The target was a Cupin 2 conserved barrel domain-containing protein from Pseudomonadota, possibly a single domain of it: MSDQKTHSILRDALLDFFRNHSDTAAFDPFRGNMTGCGDDWVPTPKKELPVTRFLEKAVESACHESHDLLLLFARYSEKLKWEQTYTQGKDSIGDDMVNGYGFVEIIGKWGPFVSTQVRAGIGLFAPNVNYPMHYHSAEEVYCLLSGSADFRFDEGLTRRRDAGDTVYIRSMRHHGFRILSSPLAIFYIWQAGDLREKSTFVE

The starting binder was a nanobody (VHH) of 114 residues: QVQLVESGGGLVQAGGSLRLSCAASGSISDFYLMGWYRQAPGKQRELVAAIYIDDFIYYADSVKGRFTLSRDNAKNTVYLQMNSLKPEDTAVYYCNVLKGSSYWGQGTQVTVSS

In silico complex, binder last:
């Protein structure tokens, strides 16, 4: 099966999950741009990361609504570009984060389905990783597909989120999270602001 | 929107065979994946076998060589042929498909006596 066909299946599965997700309130701001995605495909290199070894465990801890989506991504993971934004000691993240996270973008500026309006894909985090407090101009939504994390939004505020939960993050809101004992998989969407922006760390 | 009707479960002696069927209410040729899960009492539901849209088939290690997953697109039906059954295979077996959302059958009991 061609890379383009594989990427099309995964994009369609993401879009179908987005359209049919039982909690639509957090998704509502993104609906226009997500439904307007075109078919502009570009080839992307295939790349694995150390974190991709956790895909099977992430599928095992997925909630009922997301299990099949993650199973599909795990099946075709070898055909995807797993990538990191924070790869050097220049960023304020710890070594556990650098060695224990990654994402695959399906829709975004660099493809495989080109968009200037949104970035969307799957994020994966190893158990016990800490993602420090950060912010960015794009508004964001996470849908937790598997695992659990303690989300921090302001100093002293922590909220547990589990698989099935959706978290909306307005432009410039400070946020971070610590992954619990199961790997965390998320469906993420960014829109508005500067989609090429790296997050700025608070500390 | 997708309705799934399972059949073929039952009681069988160790070493015997059963064939599970899952009939879908629509064309199965465009489902992203279809398969069978099982859940024994007090245990988590586990993936037994899945067929993907590209005809790749996954089998759990515990069933490889004993179970065969197949589909008949003309009948919109997925089959699980279970041979050389063991008492450990005793569980409720659930048909599952992904098309837009995940859909699940109500389950069919398989009991393997020693």
């Amino acid at each position: 099966m061609s890379d383009q066909k594989t990427h099309s299946i995964l994009r369609d599965a993401l879009l179908d999950f987005f359209r049919n997700h039982s909690d639509t309130a957090a998704f509502d701001p993104f609906r226009g741009n997500m439904t307007g995605c075109g078919d502009d495909w570009v080839p992307t290199p295939k790349k694995e990361l150390p974190v991709t070894r956790f895909l099977e465990k992430a599928v095992e801890s997925a909630c009922h609504e997301s299990h099949d989506l993650l199973l599909l991504f795990a099946r075709y993971s070898e055909k995807l570009k797993w990538e990191q934004t924070y790869t050097q000691g220049k960023d304020s993240i710890g070594d556990d984060m650098v060695n224990g996270y990654g994402f695959v973008e399906i829709i975004g500026k660099w493809g495989p389905f080109v968009s200037t309006q949104v970035r969307a894909g799957i994020g994966l985090f190893a158990p016990n990783v800490n993602y420090p407090m950060h912010y960015h101009s794009a508004e964001e939504v996470y849908c937790l597909l598997s695992g659990s994390a303690d989300f921090r939004f302001d100093e002293g505020l922590t909220r547990r989120r589990d698989a099935g939960d959706t978290v909306y993050i307005r432009s410039m809101r400070h946020h971070g999270f610590r992954i619990l004992s199961s790997p965390l998989a998320i469906f993420y969407i960014w829109q508005a602001g500067d989609l090429r922006e790296k997050s700025t760390f608070v500390e | 929107q997708v309705q799934l009707v399972e059949s073929g479960g039952g009681l069988v002696q160790a070493g015997g065979s059963l064939r599970l069927s899952c009939a879908a209410s629509g064309s199965i040729s465009d489902f992203y994946l279809m398969g069978w899960y099982r859940q024994a009492p007090g245990k988590q539901r586990e993936l037994v076998a899945a067929i993907y849209i590209d005809d790749f088939i996954y089998y759990a290690d515990s069933v490889k060589g004993r179970f065969t997953l197949s589909r008949d697109n003309a009948k919109n039906t997925v089959y699980l042929q279970m041979n050389s059954l063991k008492p450990e295979d005793t569980a409720v077996y659930y048909c599952n498909v992904l098309k837009g959302s995940s859909y699940w059958g109500q389950g069919t009991q398989v009991t393997v006596s020693s």

Residues are numbered sequentially along each chain, not by an antibody scheme. All structures and binding outcomes described here were computed, and none was measured.

The site was almost entirely helical. Target Leu71 and Leu72 formed a hydrophobic patch between Asp68 and Arg75, and a neighbouring stretch presented Ile9, Asp12, Ala13 and Asp16. The binder placed CDR1 over the leucines and that stretch, CDR2 against Arg75, and CDR3 near Asp68. Each mutant was made from, and compared with, the best design so far, termed the template.

## Mutant 1: N96K

N96K replaced a CDR3 asparagine that hydrogen-bonded to target Asp68. The mutant's predicted interaction lost much of its strength against the template. No reliable pose was obtained, so contacts could not explain the loss. Although lysine complements aspartate in charge, it may have been too long for this position.

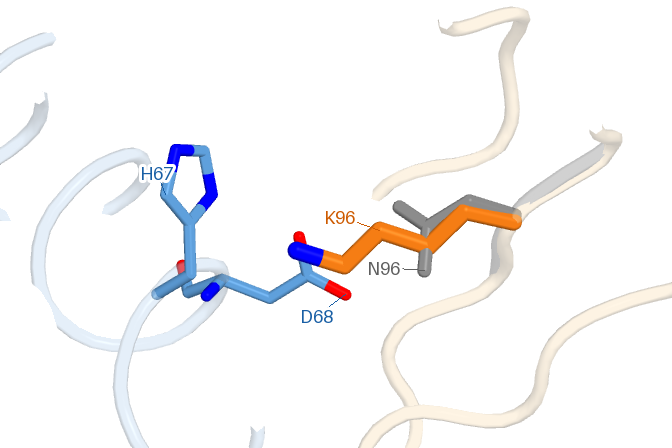
N96K laid onto the template's pose near target His67 and Asp68, with the old side chain gray, the new one orange and target residues blue. Each close-up shows one of several predicted models, with close polar atoms joined by dashes; the discussion ignores those that don't recur across predictions.

## Mutant 2: F56A+S102Y

F56A+S102Y altered CDR2 Phe56, which lay against target Arg75, and CDR3 Ser102, which hydrogen-bonded to target Asp68. The complex was predicted to form more readily, and this mutant became the template.

Ala56 still reached Arg75, while Tyr102 rested against target Asp16 and Asp68. Binder Tyr52 gained a hydrogen bond to the backbone of target Leu71, and binder Tyr58 met target Val59 and Leu71, although binder Tyr37 and Asn96 each lost a hydrogen bond. CDR2 may have settled more closely, but this comparison could not credit either substitution alone.

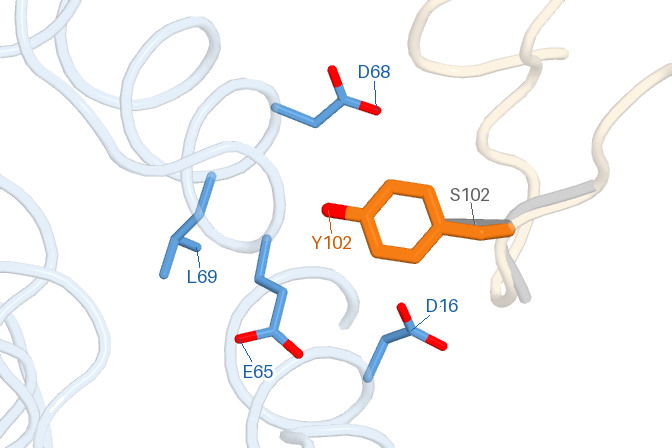
S102Y near target Asp16, Glu65, Asp68 and Leu69, with the old binder laid onto the new pose.

## Mutant 3: A56F

A56F restored phenylalanine where alanine touched target Arg75, leaving Tyr102 in place. The substitution greatly impaired predicted binding. Phe56 also contacted Arg75, so the contacts offered no explanation. The reversal nevertheless showed that alanine was favoured in this background, perhaps because a ring crowded the approach of CDR2.

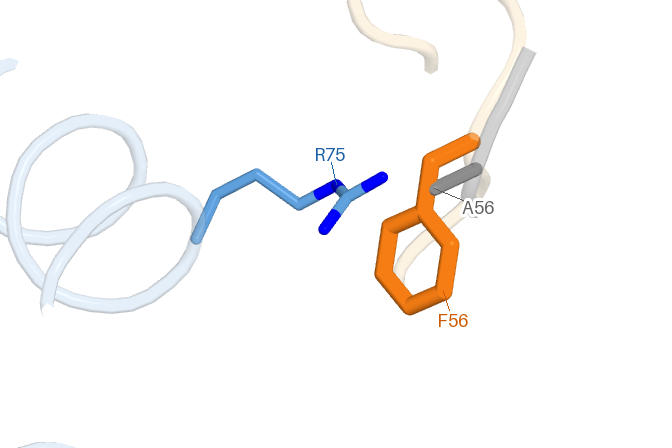
A56F beside target Arg75.

## Mutant 4: Y102T

Y102T removed the ring lying against target Asp16 and Asp68. The modelled interaction gained strength over the template, and Thr102 was carried forward with Ala56. Threonine hydrogen-bonded to Asp16 through both its side chain and its backbone, and binder Leu33 gained contact with target Leu72. A hydroxyl held close to the main chain probably suited the Asp16 carboxylate better than a large ring did.

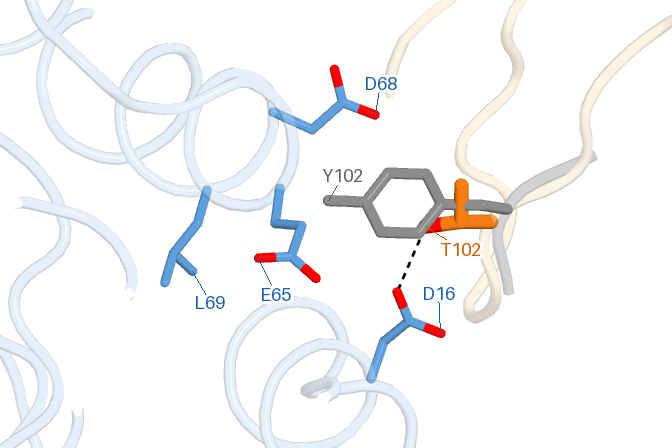
Y102T with target Asp16, Glu65, Asp68 and Leu69.

## Mutant 5: Y58N+N96S

Y58N+N96S changed CDR2 Tyr58, which covered target Val59 and Leu71, and Asn96, by now only grazing target Asp68. The complex was expected to form less readily. Asn58 scarcely reached Leu71, Ser96 remained marginal, and binder Tyr52 lost its hydrogen bond to the target backbone. Reduced hydrophobic cover at position 58 was a plausible cause, though the substitutions were not separated.

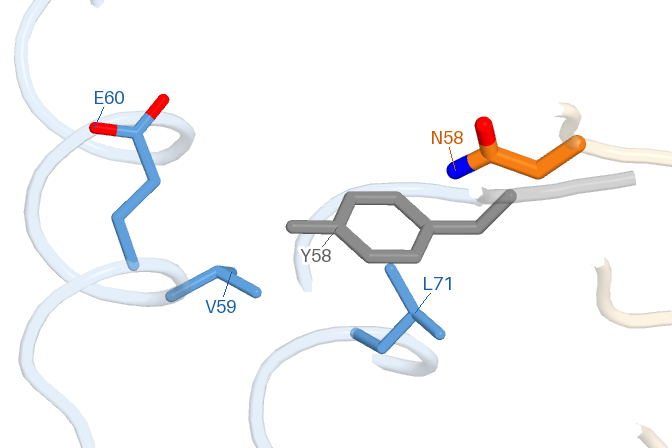
Y58N with target Val59, Glu60 and Leu71.

## Mutant 6: L33K+T102F

L33K+T102F replaced CDR1 Leu33, seated against target Asp68, Leu71 and Leu72, and the threonine bonded to target Asp16. Together the substitutions severely impaired computed binding, and the binder could not be placed with confidence. A charge on the leucine patch, the loss of the threonine hydroxyl, or both could have been responsible.

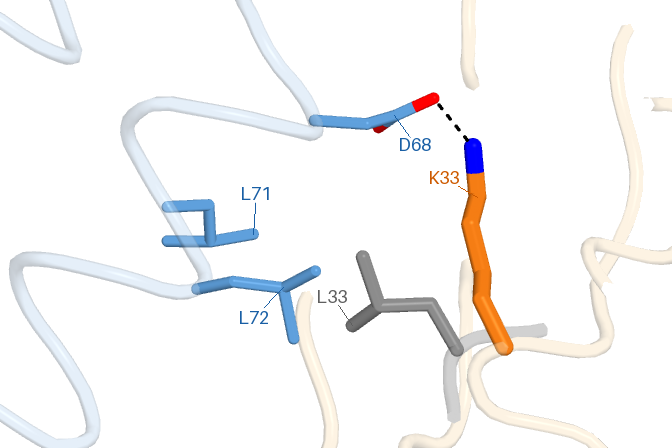
L33K with target Asp68, Leu71 and Leu72.

## Mutant 7: Y52F+I53V

Y52F+I53V trimmed adjacent CDR2 residues. Tyr52 lay across target Leu71, Leu72 and Arg75 and bonded to the Leu71 backbone, while Ile53 touched target Met1. The predicted interaction lost strength against the template.

Both new side chains kept these packing partners, but phenylalanine could not make the hydrogen bond. This pointed to a role for the tyrosine hydroxyl, without excluding a cost from the smaller Val53.

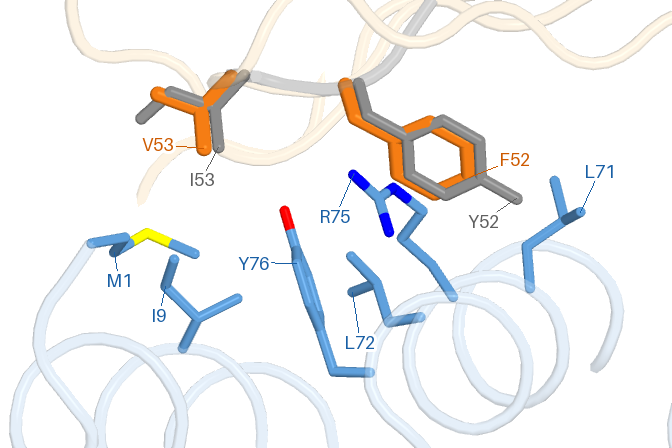
Y52F+I53V with target Met1, Ile9, Leu71, Leu72, Arg75 and Tyr76.

## Mutant 8: M34V+Y52D

M34V+Y52D changed CDR1 Met34, which had no consistent target contact, and Tyr52, which spanned the target's leucine patch and Arg75. The complex was predicted to form far less readily, and no dependable pose emerged. Exchanging a ring for a short acid probably uncovered the leucines, although Val34 might also have disturbed the support of CDR1.

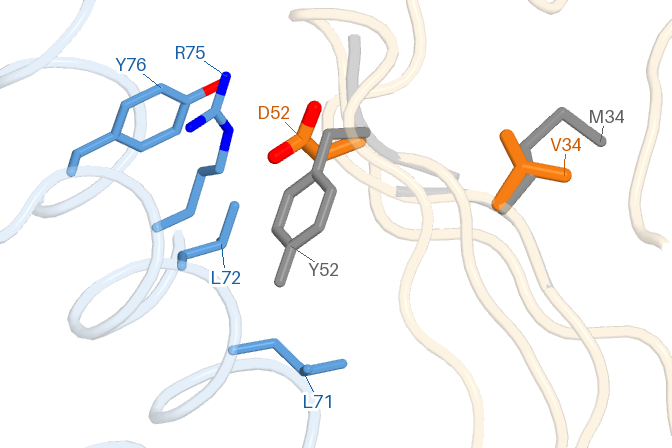
M34V+Y52D laid onto the template's pose, with target Leu71, Leu72, Arg75 and Tyr76.

## Mutant 9: T102I

T102I exchanged the threonine bonded to target Asp16 for a similarly branched but nonpolar residue. The substitution impaired modelled binding. Ile102 only brushed target Asp16 and Asp68, making neither the side-chain nor the backbone hydrogen bond. The advantage of threonine therefore seemed to lie in its hydroxyl more than in its branching.

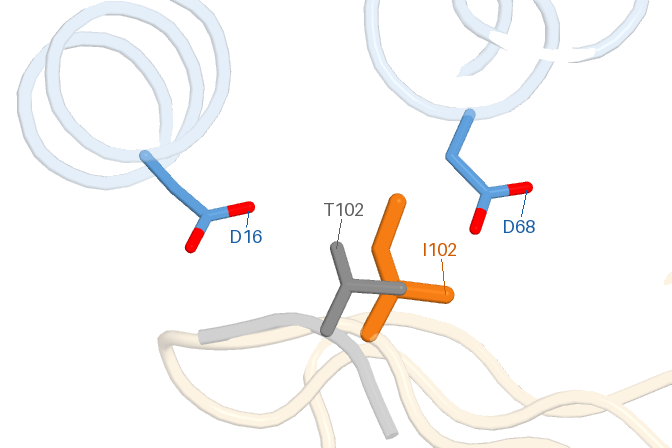
T102I with target Asp16 and Asp68.

## Mutant 10: G100K

G100K added a side chain at a CDR3 glycine that made only glancing contact with target Asp12, Asp16 and Arg19. The computed interaction gained strength, and Lys100 joined Ala56 and Thr102 in the template.

The lysine lay against Asp12, and its backbone hydrogen-bonded to Arg19. The added contact and a positive charge near the acidic stretch probably helped, although no salt bridge was seen.

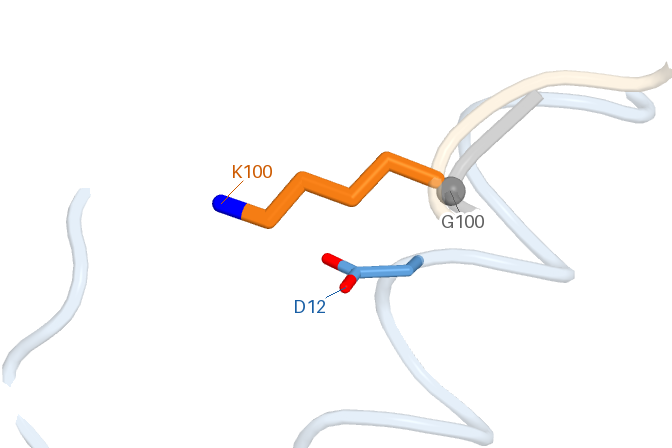
G100K beside target Asp12.

## Mutant 11: A50N+Y52K

A50N+Y52K altered CDR2 Ala50, at the fringe of target Leu71, and Tyr52, which bonded to that residue's backbone and covered the leucine patch. The complex was expected to form much less readily.

The pose shifted, with Asn50 hydrogen-bonding to target Arg75, and Lys52 bonding to the Arg75 backbone and touching target Tyr76. Binder Leu33 and Tyr37 lost their hold on target Asp68. The new polar contacts apparently could not compensate for the original seating.

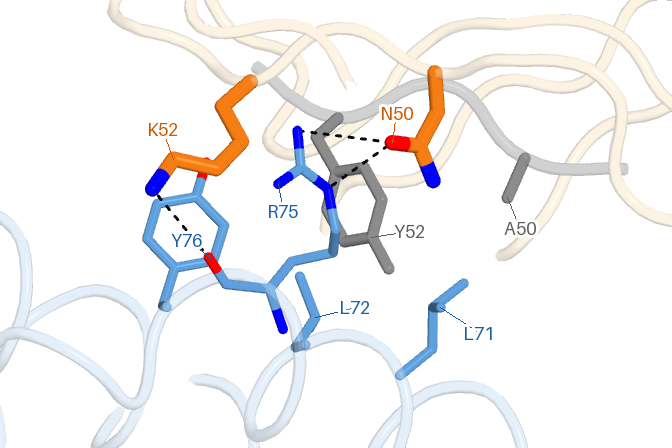
A50N+Y52K with target Leu71, Leu72, Arg75 and Tyr76.

## Mutant 12: L98F

L98F enlarged a CDR3 leucine that in this template sat against target Ala13 and Asp16. The substitution greatly impaired predicted binding. Phe98 kept Ala13 but exchanged Asp16 for target Asp68 and Leu69. Some contacts were gained elsewhere, yet binder Tyr32 and Tyr52 lost their hydrogen bonds to target Asp12 and Leu71, respectively. The rigid ring may have fitted only by disturbing the surrounding interface.

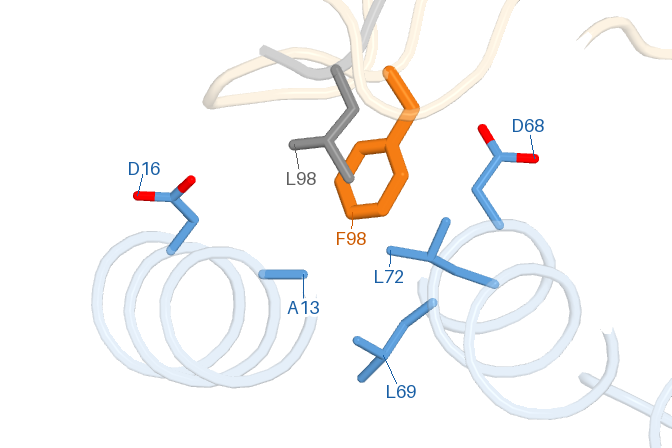
L98F with target Ala13, Asp16, Asp68, Leu69 and Leu72.

## Mutant 13: Y32P+Y58D

Y32P+Y58D replaced CDR1 Tyr32, which touched target Ile9 and hydrogen-bonded to target Asp12, and Tyr58, which covered target Val59 and Leu71. The modelled interaction was far weaker than the template's.

Pro32 touched target Ile9 and Leu72 but made no bond to Asp12, and Asp58 found no lasting partner. Binder Tyr52 and Asp54 also lost hydrogen bonds. Proline may have distorted CDR1, and an acid probably suited the nonpolar surface at position 58 poorly, but their shares of the loss remained unknown.

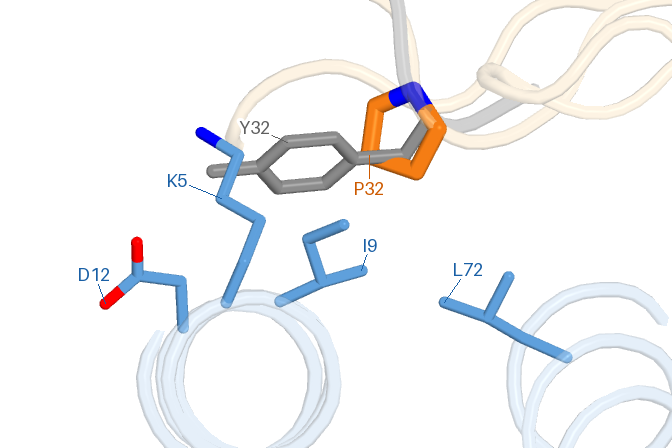
Y32P with target Lys5, Ile9, Asp12 and Leu72.

## Mutant 14: Y52D

Y52D, now made alone, removed the tyrosine that spanned target Leu71, Leu72 and Arg75. The complex was predicted to form far less readily. Asp52 made a salt bridge with Arg75 but left both leucines, and binder Leu47 also lost contact with Leu71. This substitution was thus sufficient for a large loss, suggesting that a charge pair could not replace the ring and its hydrogen bond.

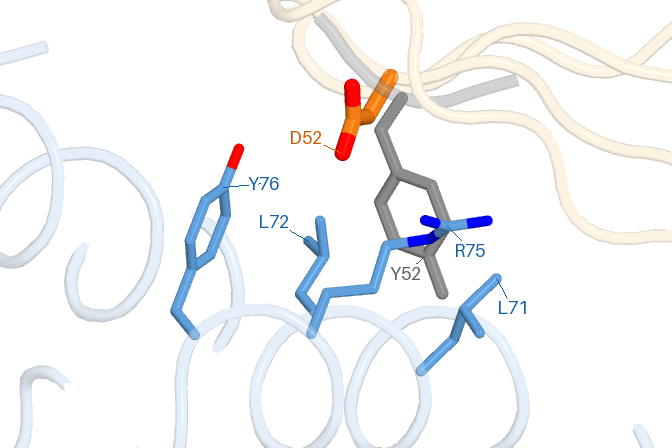
Y52D with target Leu71, Leu72, Arg75 and Tyr76.

## Mutant 15: L98S

L98S shortened the leucine resting on target Ala13 and Asp16. The substitution impaired computed binding. Ser98 hydrogen-bonded to target Asp68 instead, and binder Thr102 lost its backbone bond to Asp16. Taken with L98F, this suggested that a medium-sized aliphatic side chain best positioned CDR3 against Ala13 and Asp16.

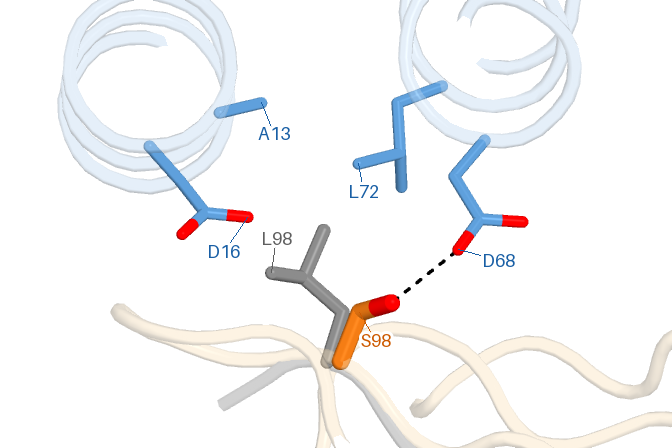
L98S with target Ala13, Asp16, Asp68 and Leu72.

## Mutant 16: Y58I

Y58I put an aliphatic side chain in place of the ring over target Val59 and Leu71. The predicted interaction kept roughly the strength of the template, which was left unchanged. Ile58 retained Leu71 but not Val59, while binder Tyr37 and Asn96 regained hydrogen bonds. Nonpolar contact with Leu71, which asparagine and aspartate had failed to maintain, may have been the main requirement here.

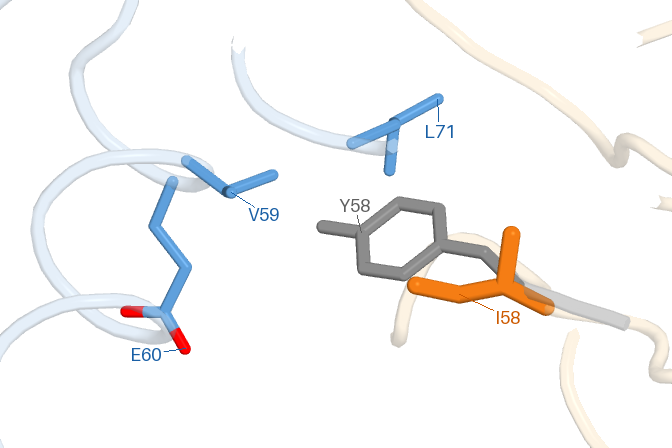
Y58I with target Val59, Glu60 and Leu71.

## The final design and the target's preferences

The best design was mutant 10, which carried F56A+G100K+S102T relative to the start: QVQLVESGGGLVQAGGSLRLSCAASGSISDFYLMGWYRQAPGKQRELVAAIYIDDAIYYADSVKGRFTLSRDNAKNTVYLQMNSLKPEDTAVYYCNVLKKSTYWGQGTQVTVSS

It was predicted to bind far better than the starting nanobody, and its interface was modelled with confidence.

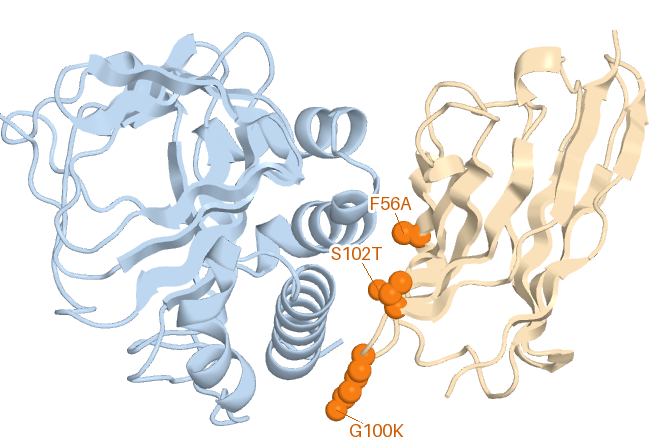
The final complex, with the target pale blue, the binder pale orange and the side chains that differ from the start as orange spheres.

The predictions favoured a binder that covered target Leu71 and Leu72 with nonpolar surface and placed polar groups around them. Binder position 52 was best served by tyrosine, offering a ring for the leucines and a hydroxyl for the backbone, whereas position 58 accepted tyrosine or isoleucine. Binder Tyr32 and Leu33 also appeared to carry the interface, although each was changed only alongside another residue. Binder Tyr37 and Asp54 engaged target Asp68 and Arg75, respectively, but were never varied.

Around this core, the predictions preferred a small alanine at binder position 56, leucine at 98, lysine at 100 beside target Asp12, and threonine at 102 to bond with target Asp16. They disfavoured phenylalanine at 56 or 98, serine at 98, isoleucine at 102, lysine at 96 and charged replacements for Tyr52. Added charge was favoured only at position 100, where it displaced no existing side chain.